# Mutating a nanobody against ribosomal protein uL30

The target is large ribosomal subunit protein uL30 from Pseudomonadota: MAEKKAATKKAGSGKTVTVRQIRSANRKPEIQAQTLRGLGLGKISRTRTLEDTPSVRGMINAVKHLVEIVEDKK

The starting binder is a 123-residue nanobody: EVQLVESGGGLVQPGGSLRLSCAASGFLINLFNMSWVRQAPGKGLEWIGTILTDGKTKYNPSLKSLVTISRDNSKNTLYLQMNSLRAEDTATYYCAASAVFQDVGDLDAFLYWGQGTTVTVSS

Here is the predicted structure of the unmutated complex.
Amino acid sequence: MAEKKAATKKAGSGKTVTVRQIRSANRKPEIQAQTLRGLGLGKISRTRTLEDTPSVRGMINAVKHLVEIVEDKK
Amino acid sequence: EVQLVESGGGLVQPGGSLRLSCAASGFLINLFNMSWVRQAPGKGLEWIGTILTDGKTKYNPSLKSLVTISRDNSKNTLYLQMNSLRAEDTATYYCAASAVFQDVGDLDAFLYWGQGTTVTVSS
Repeated sequence: MAEKKAATKKAGSGKTVTVRQIRSANRKPEIQAQTLRGLGLGKISRTRTLEDTPSVRGMINAVKHLVEIVEDKK
Repeated sequence: EVQLVESGGGLVQPGGSLRLSCAASGFLINLFNMSWVRQAPGKGLEWIGTILTDGKTKYNPSLKSLVTISRDNSKNTLYLQMNSLRAEDTATYYCAASAVFQDVGDLDAFLYWGQGTTVTVSS
């Protein structure tokens, strides 16, 4: 059935941001756990590379105390 | 508890229009990529389209002129407007949620699925 995966590749050819979860959402407001799940996180040490859009940055900022931005070394 | 509940299915005549709803609970739909997928009797799953967290929509090219996806974040509800319906649009229609890093149209990437609502297009 894979023929119905005819969707185009990710929108934008632009910048990405890589984020890693460094703290648990335990005992935090549920909105923070939902935000982590939307980003594809949910476990400490999980890493995701995301399209760098204002909506994604807003989600990262909402959980900035639980995650870190992973930068490329020079 | 996460739940997605589709509604609005039923019998429609060819050429008609229908709007399906998907009410979400247990999570906020604006934090996920939200998709509609359908399965015709005896067929596999077909991706219809996705609304992204910023509100941008992407559609299966073969359906793009026939469908419109929208959402109402204040009601936590996803919608599918279908026009010019044909017998081949007879299917069970599902809503589904995926994380924002997932490729649009990847049917294996959904975290949450609804139970489906059935649409029958028949004279």

The site combines the target's helical residues Ile31, Gln34, Thr35, Arg37, Gly38, Leu39, Ser55, Val56 and Met59 with strand residues Arg48 to Leu50 and loop residues Gly40 and Thr53. The nanobody meets it with its three binding loops, CDR1, CDR2 and CDR3. Numbering is sequential along each chain and follows no antibody scheme. All structures and binding outcomes here are computed, not measured.

## F32Y/F101R

The binder's Phe32, in CDR1, rests on target Arg37 and Gly38, and its Phe101, in CDR3, on target Gly40 and Arg48. How does F32Y/F101R compare with the starting design?

Its predicted affinity falls short, and the modelled complex is uncertain. This pair alone cannot show which mutation is responsible. The starting design remains the running best.

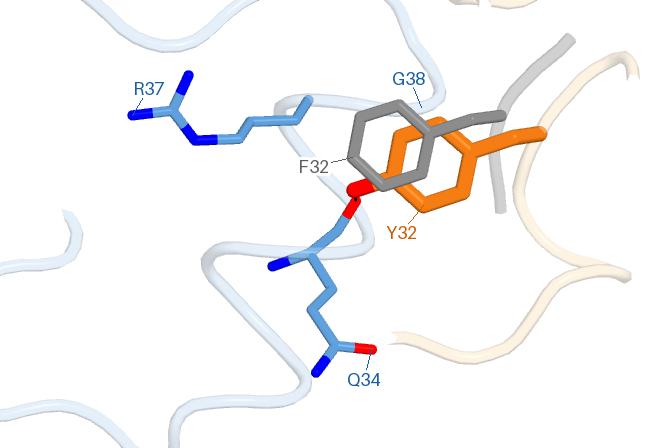
F32Y beside target Gln34, Arg37 and Gly38, with the old side chain gray, the new one orange and target residues blue. In every panel, a dashed line is a polar contact in that particular model; only those that persist from model to model count as bonds in the text.

## F32Y

This variant only adds a hydroxyl to the binder ring lying against target Arg37 and Gly38. Does F32Y affect binding?

It seems to: predicted binding weakens, and no reliable pose emerges. The hydroxyl may lack room or a hydrogen-bond partner.

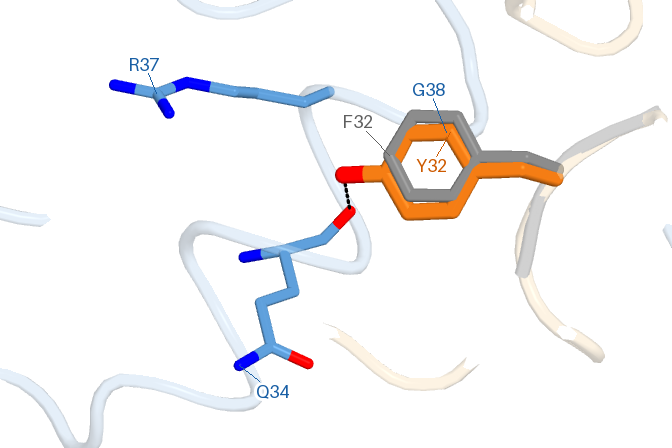
F32Y with target Gln34, Arg37 and Gly38.

## F101H

Histidine puts a smaller, polar ring where the binder's Phe101 meets target Gly40 and Arg48. How does predicted affinity change?

It rises, and F101H is carried forward. His101 keeps both contacts, while the binder's Val100 now also reaches target Leu50. A compact ring capable of hydrogen bonding may suit the neighboring arginine and let the loop settle closer.

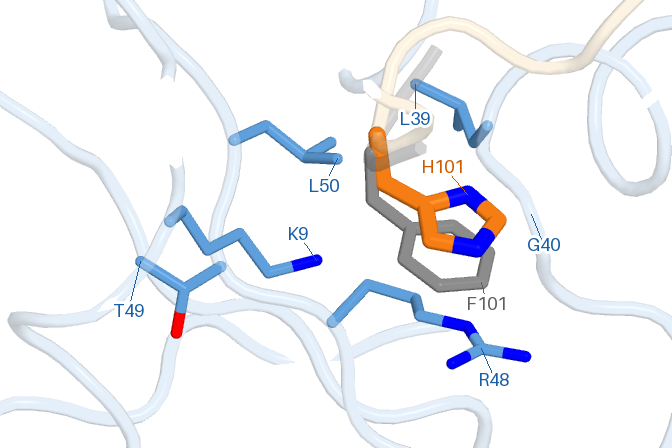
F101H among target Leu39, Gly40, Arg48 and Leu50.

## A99V

The binder's Ala99, in CDR3, just grazes the target from Arg37 to Gly40. How does the bulkier A99V compare with the running best?

It is predicted to fall far short, and the binder cannot be placed with confidence. Alanine probably sits too close to the target backbone to leave space for a branched side chain.

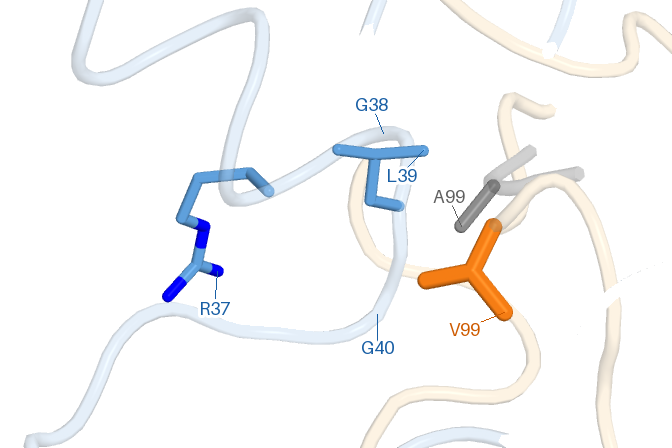
A99V beside target Arg37, Gly38, Leu39 and Gly40.

## V100F

In CDR3, Val100 makes a backbone-to-backbone hydrogen bond with target Gly38 and nestles against target Gly38, Leu39 and Leu50. Does V100F alter binding?

Apparently so: modelled binding weakens sharply, with no dependable pose. The patch is hydrophobic, but a rigid aromatic ring is probably too large for it.

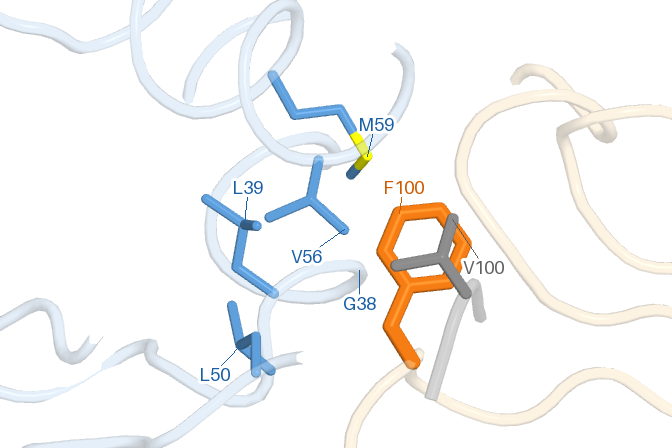
V100F among target Gly38, Leu39, Leu50, Val56 and Met59.

## D103Q/D106N

Neutral amides replace the CDR3 residues Asp103 and Asp106, neither of which touches the target consistently. What happens to predicted affinity?

It rises, and both mutations join F101H in the running best. The new residues make no lasting contact either, so contacts do not explain the gain. Removing negative charge may change the loop's shape or electrostatics, but neither mutation can be credited separately.

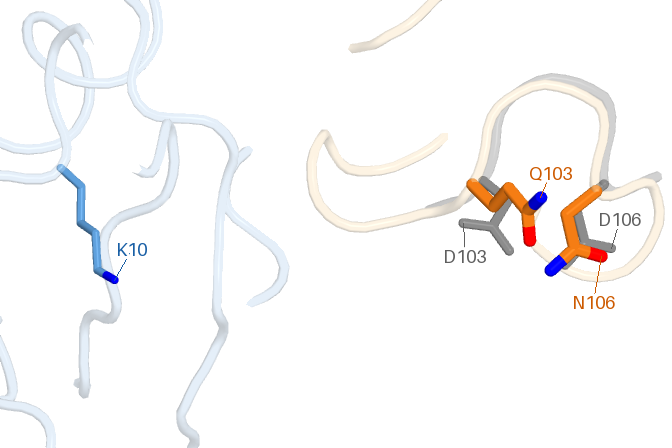
D103Q/D106N with target Lys10.

## V100P

Proline replaces the binder's Val100, which touches target Gly38, Leu39 and Leu50 and shares a backbone hydrogen bond with that glycine. How does V100P measure up to the running best?

It trails far behind in predicted affinity, and its pose is unresolved. Proline lacks a backbone NH and restricts the chain, either of which could disrupt the pairing with target Gly38.

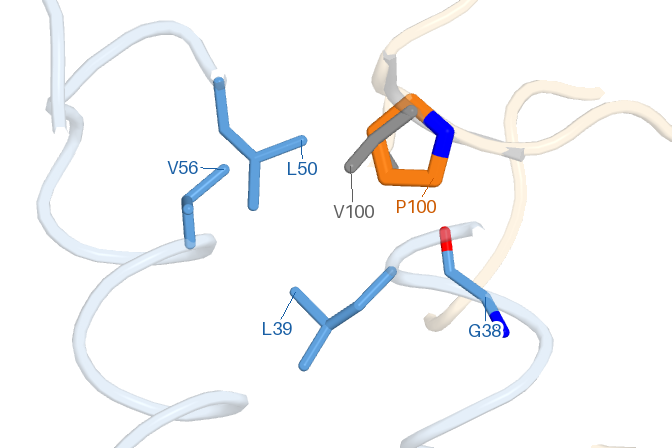
V100P laid onto the earlier design's pose, with target Gly38, Leu39, Leu50 and Val56.

## T53L/H101D

In the running best, CDR2's Thr53 hydrogen-bonds to target Ser55, while His101 leans on target Arg48 and hydrogen-bonds to it. Does T53L/H101D affect binding?

It seems to: computed binding weakens. Leu53 lies against target Ser55 and Met59 without the hydrogen bond, and Asp101 forms a salt bridge with target Arg48. The binder's Val100, however, loses its packing against target Gly38 and Leu50. The salt bridge apparently cannot offset these losses, though each mutation's share is unknown.

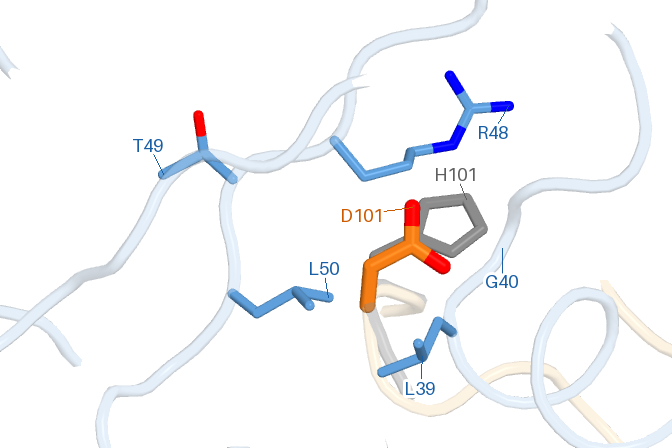
H101D with target Gly40, Arg48 and Leu50, the old binder laid onto the new pose.

## F32E

Glutamate replaces the binder's Phe32, whose ring covers target Arg37 and Gly38. How does predicted affinity respond?

It falls steeply, leaving no trustworthy pose. Although glutamate can pair with arginine, this spot seems to favor a nonpolar face against the arginine's carbon chain and the exposed glycine backbone.

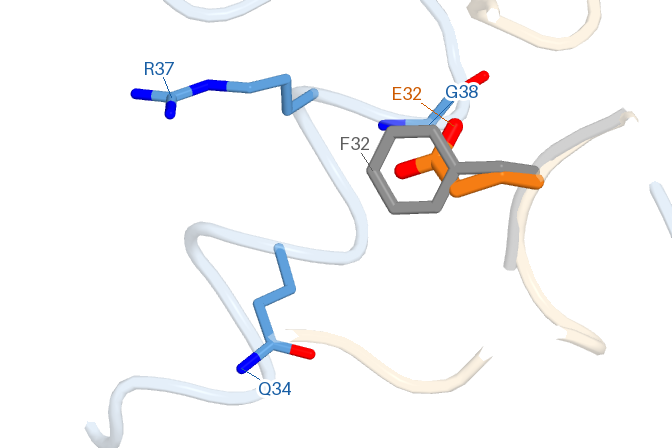
F32E laid onto the earlier design's pose, with target Gln34, Arg37 and Gly38.

## H101G

Glycine removes the side chain of the binder's His101, which touches and hydrogen-bonds to target Arg48. How does H101G compare with the running best?

It is predicted to bind far less well. Gly101 loses the arginine contact and only brushes target Leu50. The missing ring and a more flexible loop may both contribute.

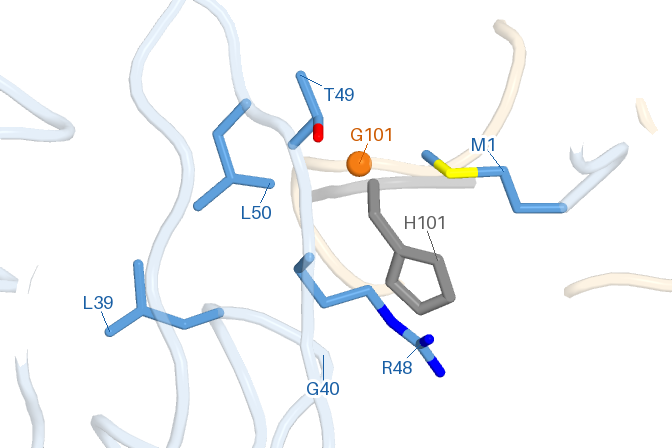
H101G near target Leu39, Gly40, Arg48 and Leu50.

## F27N

The binder's Phe27, in CDR1, lies against target Gln34. Does a small, polar asparagine here affect binding?

It doesn't appear to: predicted binding is about the same, and F27N is not kept. Asn27 only skims target Ile31. The binder's Leu28 loses its contact with target Ile31 and its backbone hydrogen bond to target Gln34, but now packs against that glutamine, as does binder Val2. Binder Tyr112 moves its hydrogen bond from target Arg37 to Gln34. These gains and losses may cancel.

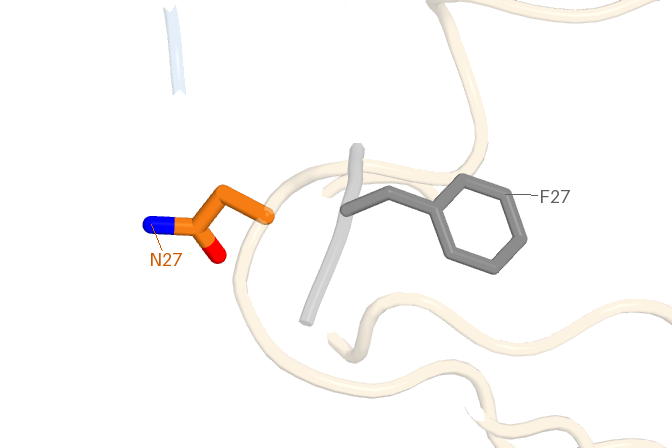
F27N with the old binder laid onto the new pose and no target residue near enough to draw.

## T53R/L111I

The binder's Thr53 hydrogen-bonds to target Ser55, and its Leu111, in CDR3, lightly touches target Arg37. What does T53R/L111I do to predicted affinity?

It drops sharply, and the binder's placement becomes uncertain. A long, charged arginine may crowd the helix around target Ser55, but an effect of isoleucine on CDR3 cannot be excluded.

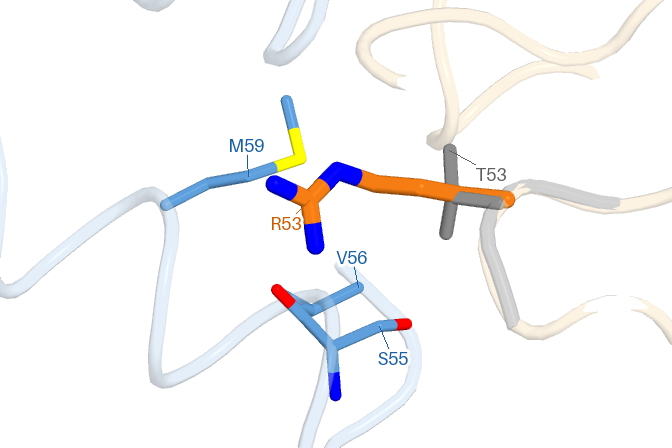
T53R laid onto the earlier design's pose, with target Ser55, Val56 and Met59.

## V100L

Leucine adds a carbon to the binder's Val100, which pairs with the backbone of target Gly38 and touches Gly38, Leu39 and Leu50. How does V100L fare against the running best?

It comes out ahead in predicted affinity and is carried forward. Leu100 keeps the hydrogen bond and packing at target Gly38, exchanging target Leu39 and Leu50 for Met59. Leucine probably offers extra reach while remaining flexible enough to fit where phenylalanine does not.

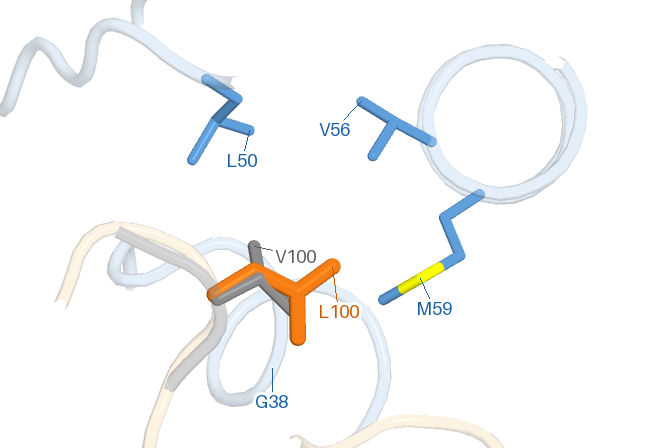
V100L with target Gly38, Leu50, Val56 and Met59, the old binder laid onto the new pose.

## L31T

The binder's Leu31, in CDR1, sits against target Gln34 and Met59. Does the shorter, more polar threonine change binding?

It seems to: predicted binding weakens greatly. Thr31 retains target Met59 but loses Gln34, suggesting that it is too short to bridge the two helices.

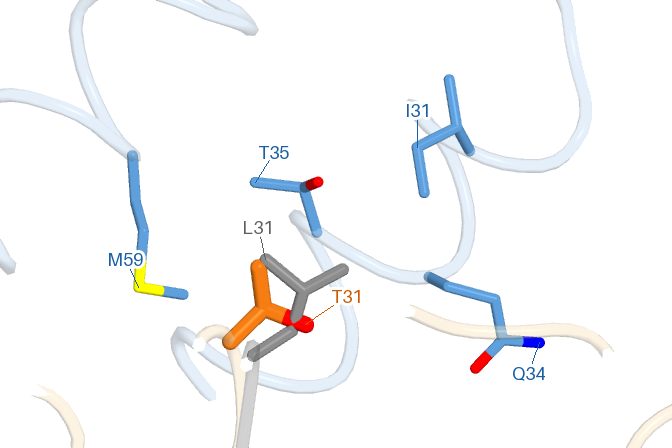
L31T among target Ile31, Gln34, Thr35 and Met59.

## L28A/L100S

The binder's Leu28 touches target Ile31, and its backbone hydrogen-bonds to target Gln34. Its Leu100 packs against target Gly38 and Met59, with a backbone bond to the glycine. How does L28A/L100S change predicted affinity?

It falls a long way, and the pose shifts. Both backbone bonds survive, and Ser100 adds a hydrogen bond to the backbone of target Gly38, but both positions lose their packing. Hydrogen bonds seem a poor substitute for that hydrophobic contact, though the two mutations' effects cannot be separated.

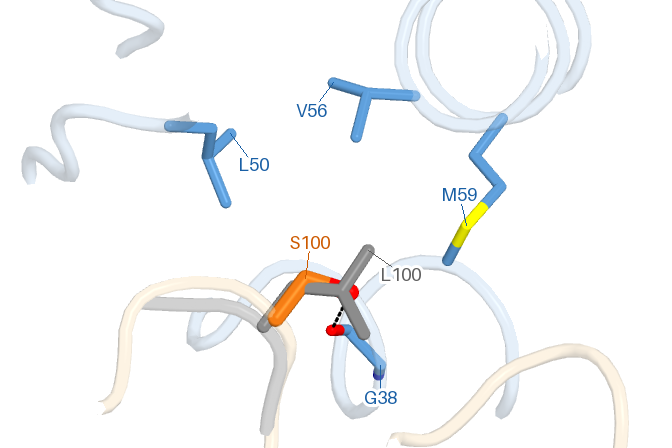
L100S with target Gly38, Leu50, Val56 and Met59.

## L31I

Isoleucine moves the branch point of the binder's Leu31, which spans target Gln34 and Met59. How does L31I compare with the running best?

Its predicted affinity falls short. Both contacts persist, but binder Leu28 loses its backbone hydrogen bond to target Gln34, while binder Tyr112 gains a bond to that residue. Branching nearer the backbone may nudge CDR1 out of position.

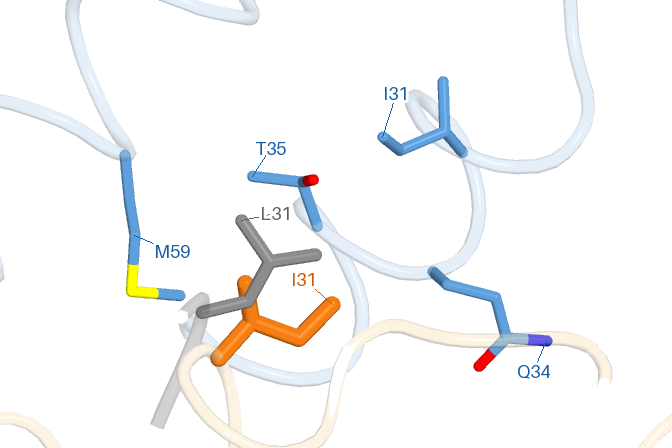
L31I among target Ile31, Gln34, Thr35 and Met59.

## L28F/L31F

The binder's Leu28 rests on target Ile31 and bonds through its backbone to target Gln34, while its Leu31 meets target Gln34 and Met59. Do phenylalanines at both positions affect binding?

They seem to: modelled binding is much weaker, and the binder shifts. Both rings touch target Ile31, and Phe31 keeps target Met59, but neither position holds Gln34. Their combined bulk may push CDR1 away from that glutamine.

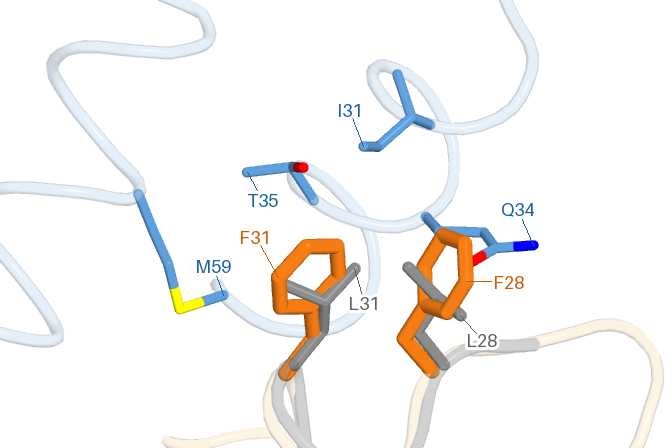
L28F/L31F with target Ile31, Gln34, Thr35 and Met59.

## F27H

In the running best, the binder's Phe27 makes only glancing contact with target Gln34. What change in predicted affinity follows F27H?

It falls, even though His27 packs more fully against target Gln34. The contacts do not explain this result.

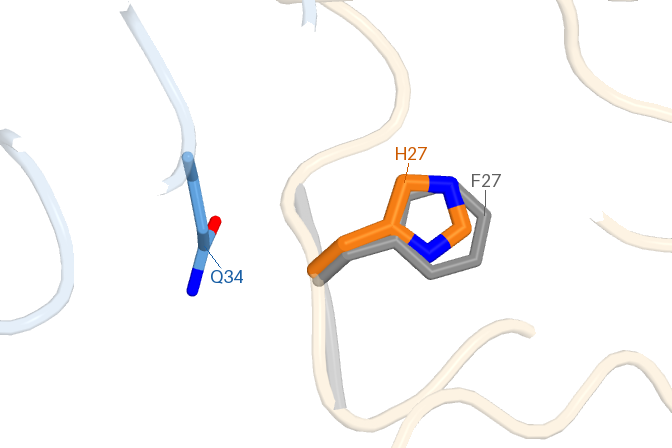
F27H beside target Gln34.

## V104A

The binder's Val104, in CDR3, has no persistent contact with the target. How does V104A compare with the running best?

The two match closely in predicted affinity, and the mutation is not kept. Ala104 also lacks a steady contact, so there is probably little at stake in trimming this side chain.

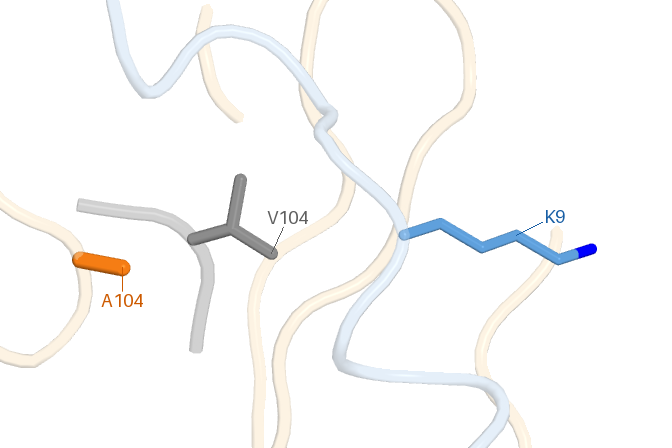
V104A with target Lys9.

## D103Q/D106N with V100L/F101H

The best design overall carries V100L/F101H/D103Q/D106N. It is predicted to bind far better than the start, with a confidently modelled interface.

Its sequence is: EVQLVESGGGLVQPGGSLRLSCAASGFLINLFNMSWVRQAPGKGLEWIGTILTDGKTKYNPSLKSLVTISRDNSKNTLYLQMNSLRAEDTATYYCAASALHQQVGNLDAFLYWGQGTTVTVSS

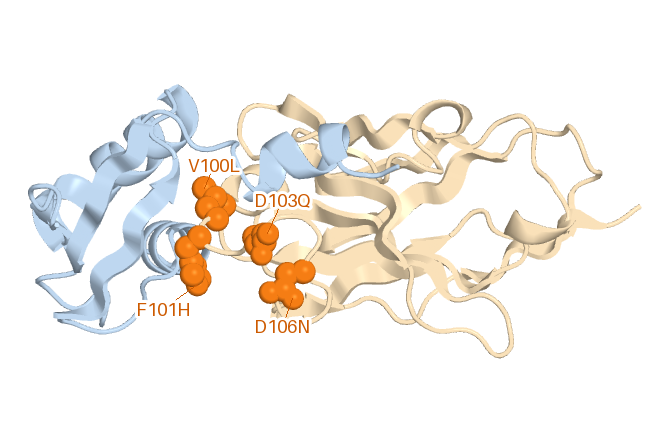
The final complex, with the target pale blue, the binder pale orange and side chains that differ from the start as orange spheres.

## What uL30 wants from a binder

The predictions favor closely fitted nonpolar side chains around target Gln34, Gly38 and Met59. In CDR1, that means Leu28 on target Ile31 with its backbone bonded to Gln34, Leu31 spanning target Gln34 and Met59, and Phe32 over target Arg37 and Gly38. CDR2's Thr53 supplies a hydrogen bond to target Ser55, though it is never varied alone.

In CDR3, they favor a small Ala99, a flexible aliphatic Leu100 paired with the backbone of target Gly38, and a compact polar ring, His101, against target Gly40 and Arg48. Neutral amides at binder positions 103 and 106 are favored as a pair.

The predictions argue against extra bulk at binder position 99, phenylalanine or proline at 100, glycine at 101, tyrosine or glutamate at 32, histidine at 27, and branching close to the backbone at 31. They also disfavor variants that gain a salt bridge or hydrogen bond while giving up packing around target Gly38.